The target, an OsmC family peroxiredoxin from a Spirochaetaceae bacterium: MSYDTRAEYKDGMAFDVDLGGHDLRVDAGTDHGGRNYGPTPRSMMLAALSGCTGMDVVAILRKMQMPYDSFAIEVRADSADQHPHVYTAVTVRYLFSGQKVEREKVEKAVTLSLDRYCPVAATLRHTARIDYEIVINQ

The starting binder, a nanobody of 117 residues: QVQLAESGGGLVQPGGSLRLSCSASGGIDGLFTMGWYRQAPGKQRELVASIIITDSKLTNYADSVKGRFTISRDNVEKRVYLEMNNLKPEDTAVYYCNASEIFTDYWGQGTQVTVSS

The site was a largely helical surface on which the target's Ile60, Met64, Leu112 and Tyr117 lay among the positive charges of Lys63, Lys108 and Arg116. Residues are numbered sequentially along each chain, not by an antibody scheme. None of the nanobodies was made or tested, and every structure and binding effect was computed.

From the binder's CDR1, Phe32 rested against target Ile60, Lys63 and Tyr117, Thr33 touched Lys63, and Asp29 and Gly30 made backbone hydrogen bonds to Arg116 and Tyr117. From CDR2, Ile52 and Leu58 met target Met64, while Asp55 formed a salt bridge with Lys108. From CDR3, Ser100 and Asp105 engaged target Lys63, and Ile102 lay against Asp56, Ile60 and Tyr117. The framework residues Leu47 and Asn60 reached target Gln65 and Met64, respectively.

The first step, T54F/N98Q, gave what was predicted to be a worse binder. The binder's Thr54 had rested on target Leu112, while Asn98 only grazed Lys63. The variant could not be placed confidently on the target, so its contacts were unknown. A phenyl ring may have been too large for the threonine's place, but the two changes were not separated. The starting sequence remained the working design.

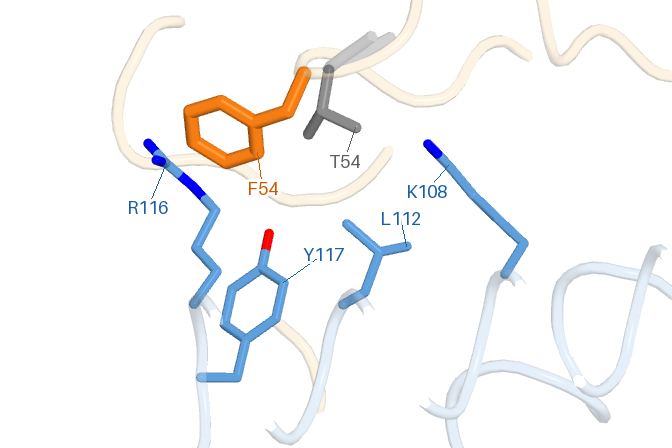
T54F near target Lys108, Leu112, Arg116 and Tyr117, with the old side chain gray, the new one orange and the target's residues blue. In every panel, a dashed line is a polar contact in that particular model; the description keeps to bonds found in a majority of the models.

The modelled affinity of the next variant, F32Y/I52Q/F103Y, was far lower than that of the working design. Binder Phe32 and Ile52 had covered nonpolar surface at target Ile60 and Met64, whereas Phe103 scarcely reached Met55. No reliable complex emerged. All three changes added polar groups, which are costly to bury without hydrogen-bond partners, and that may explain the loss.

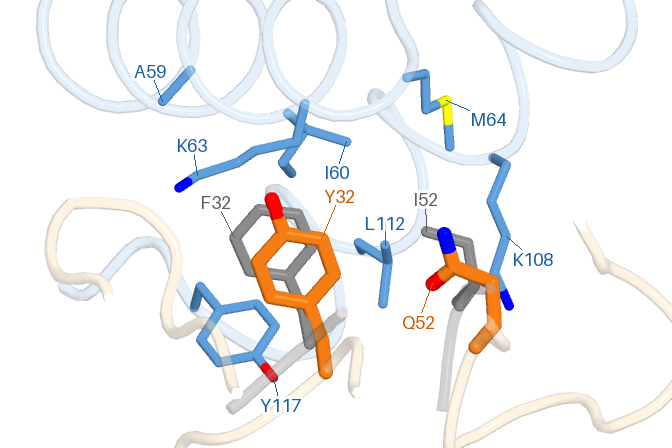
F32Y and I52Q, with target residues including Ile60, Lys63, Met64 and Tyr117.

With I52Y/T54P/D55N, predicted binding deteriorated sharply. These CDR2 residues had supplied contacts with target Met64 and Leu112 and the salt bridge to Lys108. The step introduced bulk, constrained the backbone and removed a charge all at once, and without a trustworthy model the effects could not be told apart.

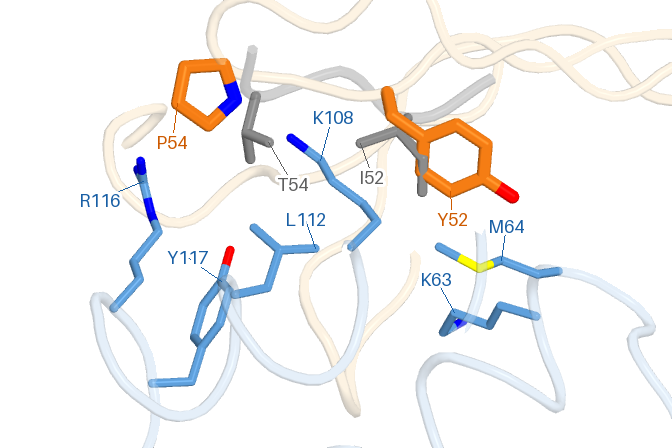
I52Y and T54P, with target residues including Met64, Lys108 and Leu112.

The single change I52V seemed, in the prediction, to hurt binding. Valine keeps the branching of isoleucine but is one carbon smaller, and the variant had no well-defined position on the target. In this setting, the binder may have depended on the reach of Ile52 toward target Met64.

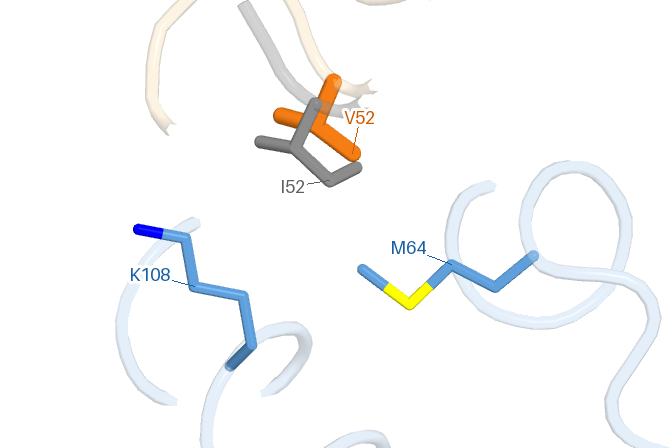
I52V beside target Met64 and Lys108.

T104R was computed to be a roughly neutral change. Neither threonine nor arginine at this CDR3 position held a lasting contact with the target, so the new charge apparently had no partner. The binder's neighboring Phe103 settled against target Met55, without evident benefit, and the change was not kept.

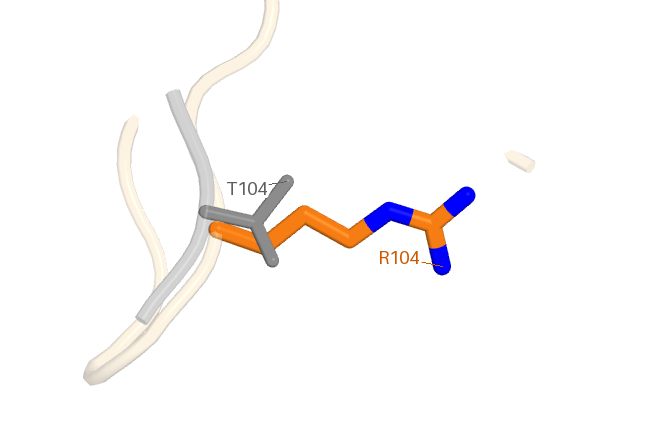
T104R, with no target residue near enough to be drawn.

For S100E, the expected affinity was far below that of the working design. Binder Ser100 had both touched and hydrogen-bonded to target Lys63. Glutamate can pair with lysine, yet no convincing arrangement was found. The longer side chain may have lacked room, or its charge may have been repelled by binder Asp105, which already paired with that lysine.

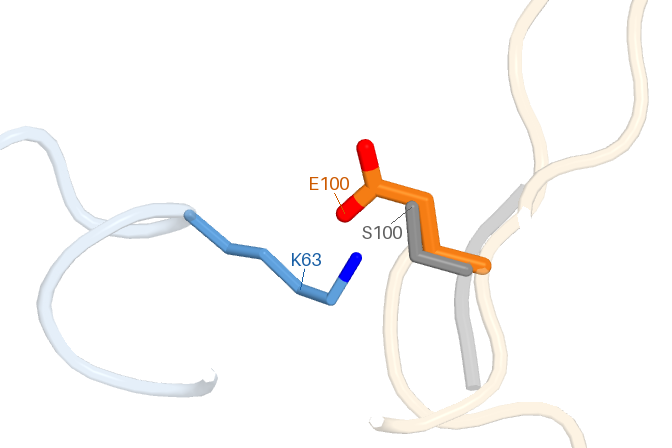
S100E beside target Lys63.

Modelled binding fell steeply with D55Y/L58N. Binder Asp55 had paired with target Lys108, and Leu58 had lain against Met64, Glu104 and Lys108. The new contacts could not be established, but the changes removed both a countercharge for that lysine and a nonpolar neighbor for its hydrocarbon stem. Either loss could have mattered.

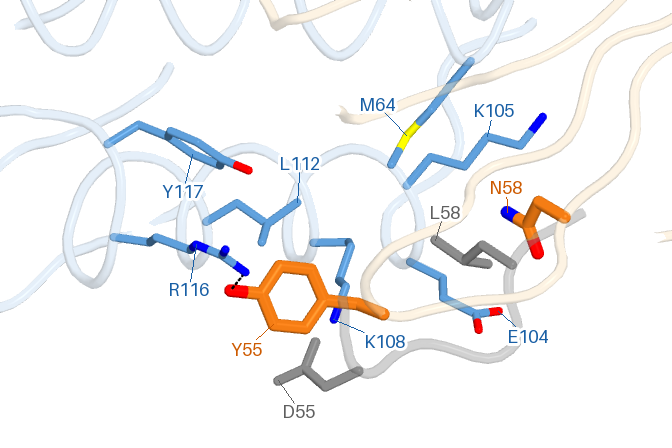
D55Y and L58N, with target residues including Met64, Glu104 and Lys108.

T54Q/S100V/D105L appeared to hurt predicted binding severely. Besides altering the contact with target Leu112, it removed the binder's hydroxyl and carboxylate that had bonded to target Lys63. The complex was too uncertain to interpret. Surrounding a lysine's charge with hydrocarbon would be unfavorable, although no single change could be blamed.

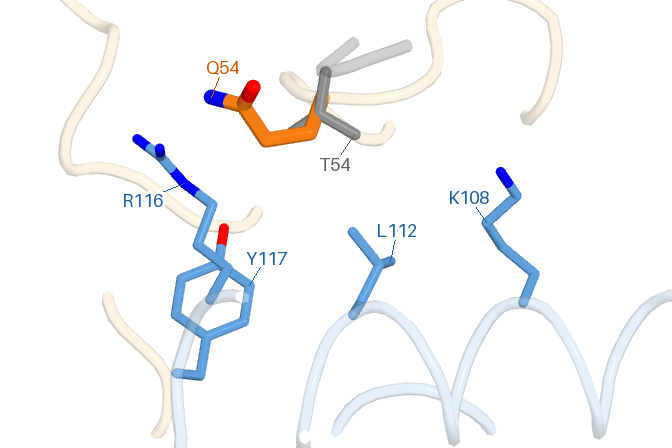
T54Q near target Lys108, Leu112, Arg116 and Tyr117.

D55S probably made a worse binder, according to the calculation. Serine is polar but cannot replace the ionic attraction between binder Asp55 and target Lys108, and the variant found no dependable placement. Because this change came alone, it suggested that an acid near Lys108 was useful.

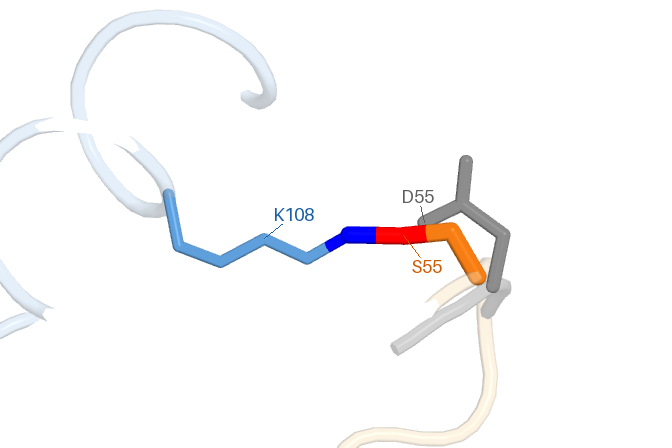
D55S beside target Lys108.

The T54I/L58V/F103D variant had a lower predicted affinity than the working design, which was still the starting sequence. The changes removed a hydroxyl beside target Leu112, shortened the side chain lying on Met64, Glu104 and Lys108, and put a charge where a ring had brushed Met55. No clear binding geometry showed which of these was responsible.

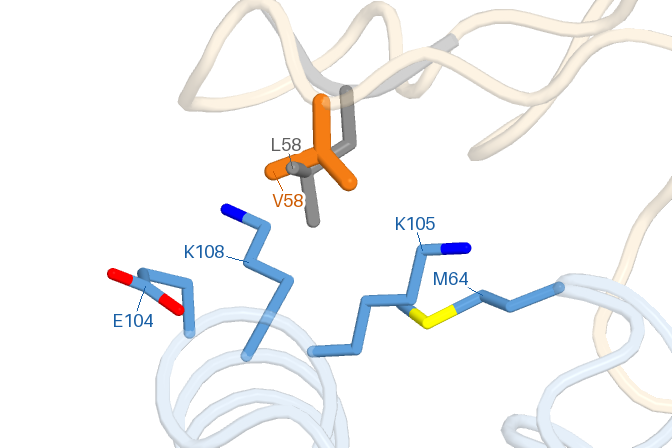
L58V among target Met64, Glu104, Lys105 and Lys108.

With I102P/T104R, computed binding improved greatly, and the variant became the working design. Binder Pro102 kept the contacts with target Ile60 and Tyr117 but gave up Asp56, while Arg104 only skimmed Lys63. Elsewhere, binder Phe32 gained contact with target Leu112, Phe103 met Met55, and Thr54 hydrogen-bonded to Lys108. Target Lys63 lost its contact with Thr33 and its hydrogen bond from Ser100.

Since T104R alone had been neutral, the proline was the likelier cause, though the two may have cooperated. Its ring restricts the backbone while still offering nonpolar surface, and may have held CDR3 in a shape that suited the site.

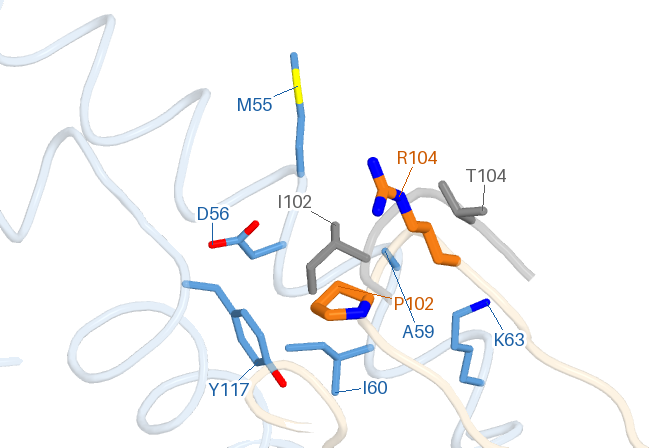
I102P and T104R, with target residues including Met55, Ile60, Lys63 and Tyr117.

P102D seemed to do great harm to modelled binding. The binder's proline had sat against target Ile60 and Tyr117, and its replacement left no credible complex. Isoleucine and proline had both been accommodated there, so the likely fault was a charge placed on nonpolar surface close to target Asp56, perhaps compounded by a looser loop.

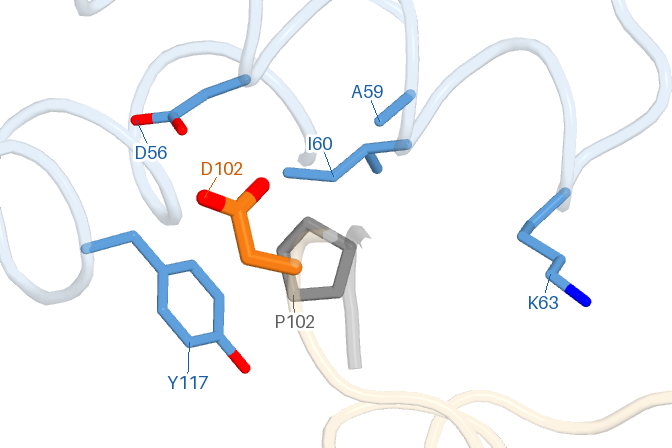
P102D, with target residues including Asp56, Ile60 and Tyr117.

L58S yielded a binder predicted to be weaker. Binder Leu58 had leaned on target Glu104 and Lys108, whereas serine made no persistent contact. Charged residues carry methylene groups against which a leucine can pack, and serine was presumably too short and polar to use them. The leucine stayed.

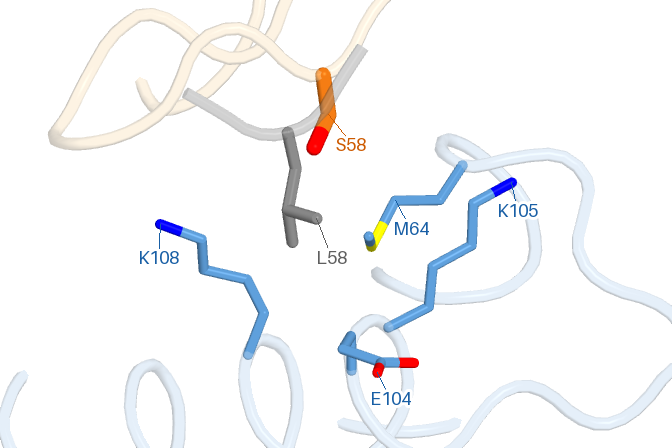
L58S near target Met64, Glu104, Lys105 and Lys108.

The computed affinity of D29T/L31I was about the same as that of the working design. Binder Thr29 preserved the hydrogen bond to target Arg116, as might be expected of a bond made through the backbone. Residue 31 remained peripheral, lightly touching target Arg116 as well as Tyr117. Binder Ile52 gained contact with target Lys108, but Asp55 came near the like charge of Glu104. Neither change was carried forward.

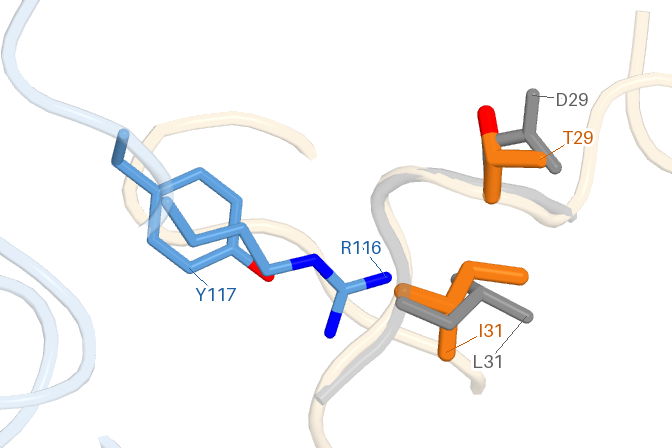
D29T and L31I beside target Arg116 and Tyr117.

With T33L, predicted binding improved. Binder Thr33 no longer had a stable contact in the working design, whereas leucine reached target Lys63, and binder Ile52 also came against target Lys108. The longer nonpolar side chain plausibly covered the stem of Lys63 while leaving its charged tip free to pair. Leu33 joined the working design.

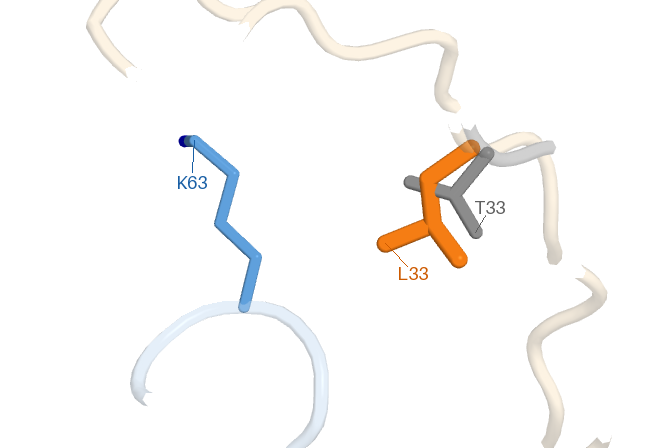
T33L beside target Lys63.

I52V, now made in this working design, seemed to matter little for predicted binding. Valine touched target Met64 and Lys108, as isoleucine had. Binder Asp55 gained packing against Lys108, while binder Asn60 lost its hydrogen bond to the Met64 backbone. The change was not adopted. Its earlier cost had disappeared, perhaps because the altered CDR1 and CDR3 made the interface less dependent on this position.

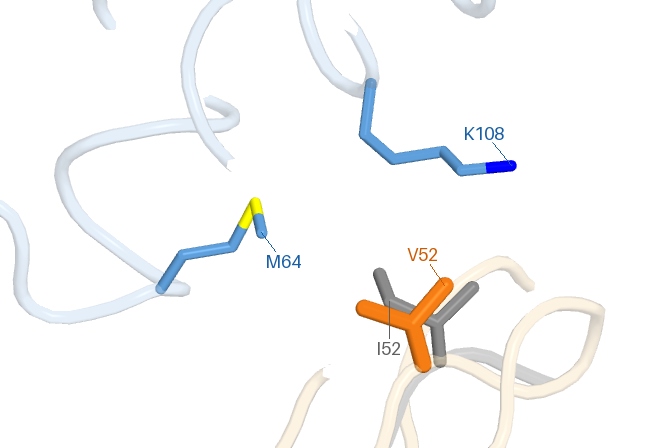
I52V with target Met64 and Lys108.

I52V/T54D/L58I was predicted to give a better binder, and all three changes were kept. Binder Thr54 had been only glancingly in touch with the target, but Asp54 formed a salt bridge to Lys108, while Asp55 lost its own. Ile58 retained the leucine's contacts with target Glu104 and Lys108 and added Lys105, and Val52 kept Lys108 but left Met64. As I52V alone had just been neutral, the gain probably came from the new acid, the isoleucine or the combination.

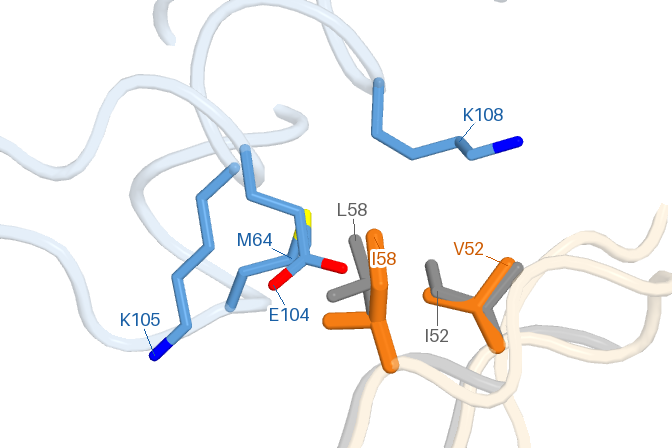
L58I and I52V among target Met64, Glu104, Lys105 and Lys108.

That variant was the best overall. It differed from the start by T33L/I52V/T54D/L58I/I102P/T104R, had a confidently modelled interface and was predicted to bind far better.

Its sequence: QVQLAESGGGLVQPGGSLRLSCSASGGIDGLFLMGWYRQAPGKQRELVASIVIDDSKITNYADSVKGRFTISRDNVEKRVYLEMNNLKPEDTAVYYCNASEPFRDYWGQGTQVTVSS

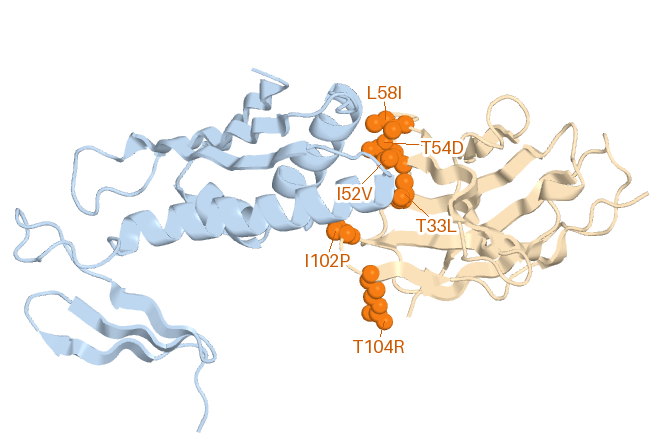
The whole final complex, with the target pale blue, the binder pale orange and the side chains that differ from the start as orange spheres.

Taken together, the predictions favored a binder that covered the target's nonpolar patch and complemented both stem and tip of its Lys63 and Lys108. On the patch, binder Phe32 spanned target Ile60, Met64, Leu112 and Tyr117, the compact, rigid Pro102 met Ile60 and Tyr117, and Phe103 extended the cover to Met55, Asp56 and Ala59. Target Lys63 was best served by an acid at binder position 105, a small serine at 100 and a leucine at 33. Target Lys108 was best served by an acid in CDR2, at 54 in the best design, with branched nonpolar side chains at 52 and 58. Binder residues 29 to 31 held target Arg116 and Tyr117 through the backbone and tolerated the side chains tried at 29 and 31.

The predictions disfavored an acid at binder position 100 or 102, a small polar residue at 58, and removal of the acid facing target Lys108 without a replacement. On the weaker evidence of combined changes, they also argued against adding polar groups at binder positions 32 and 52, and against stripping target Lys63 of its polar partners.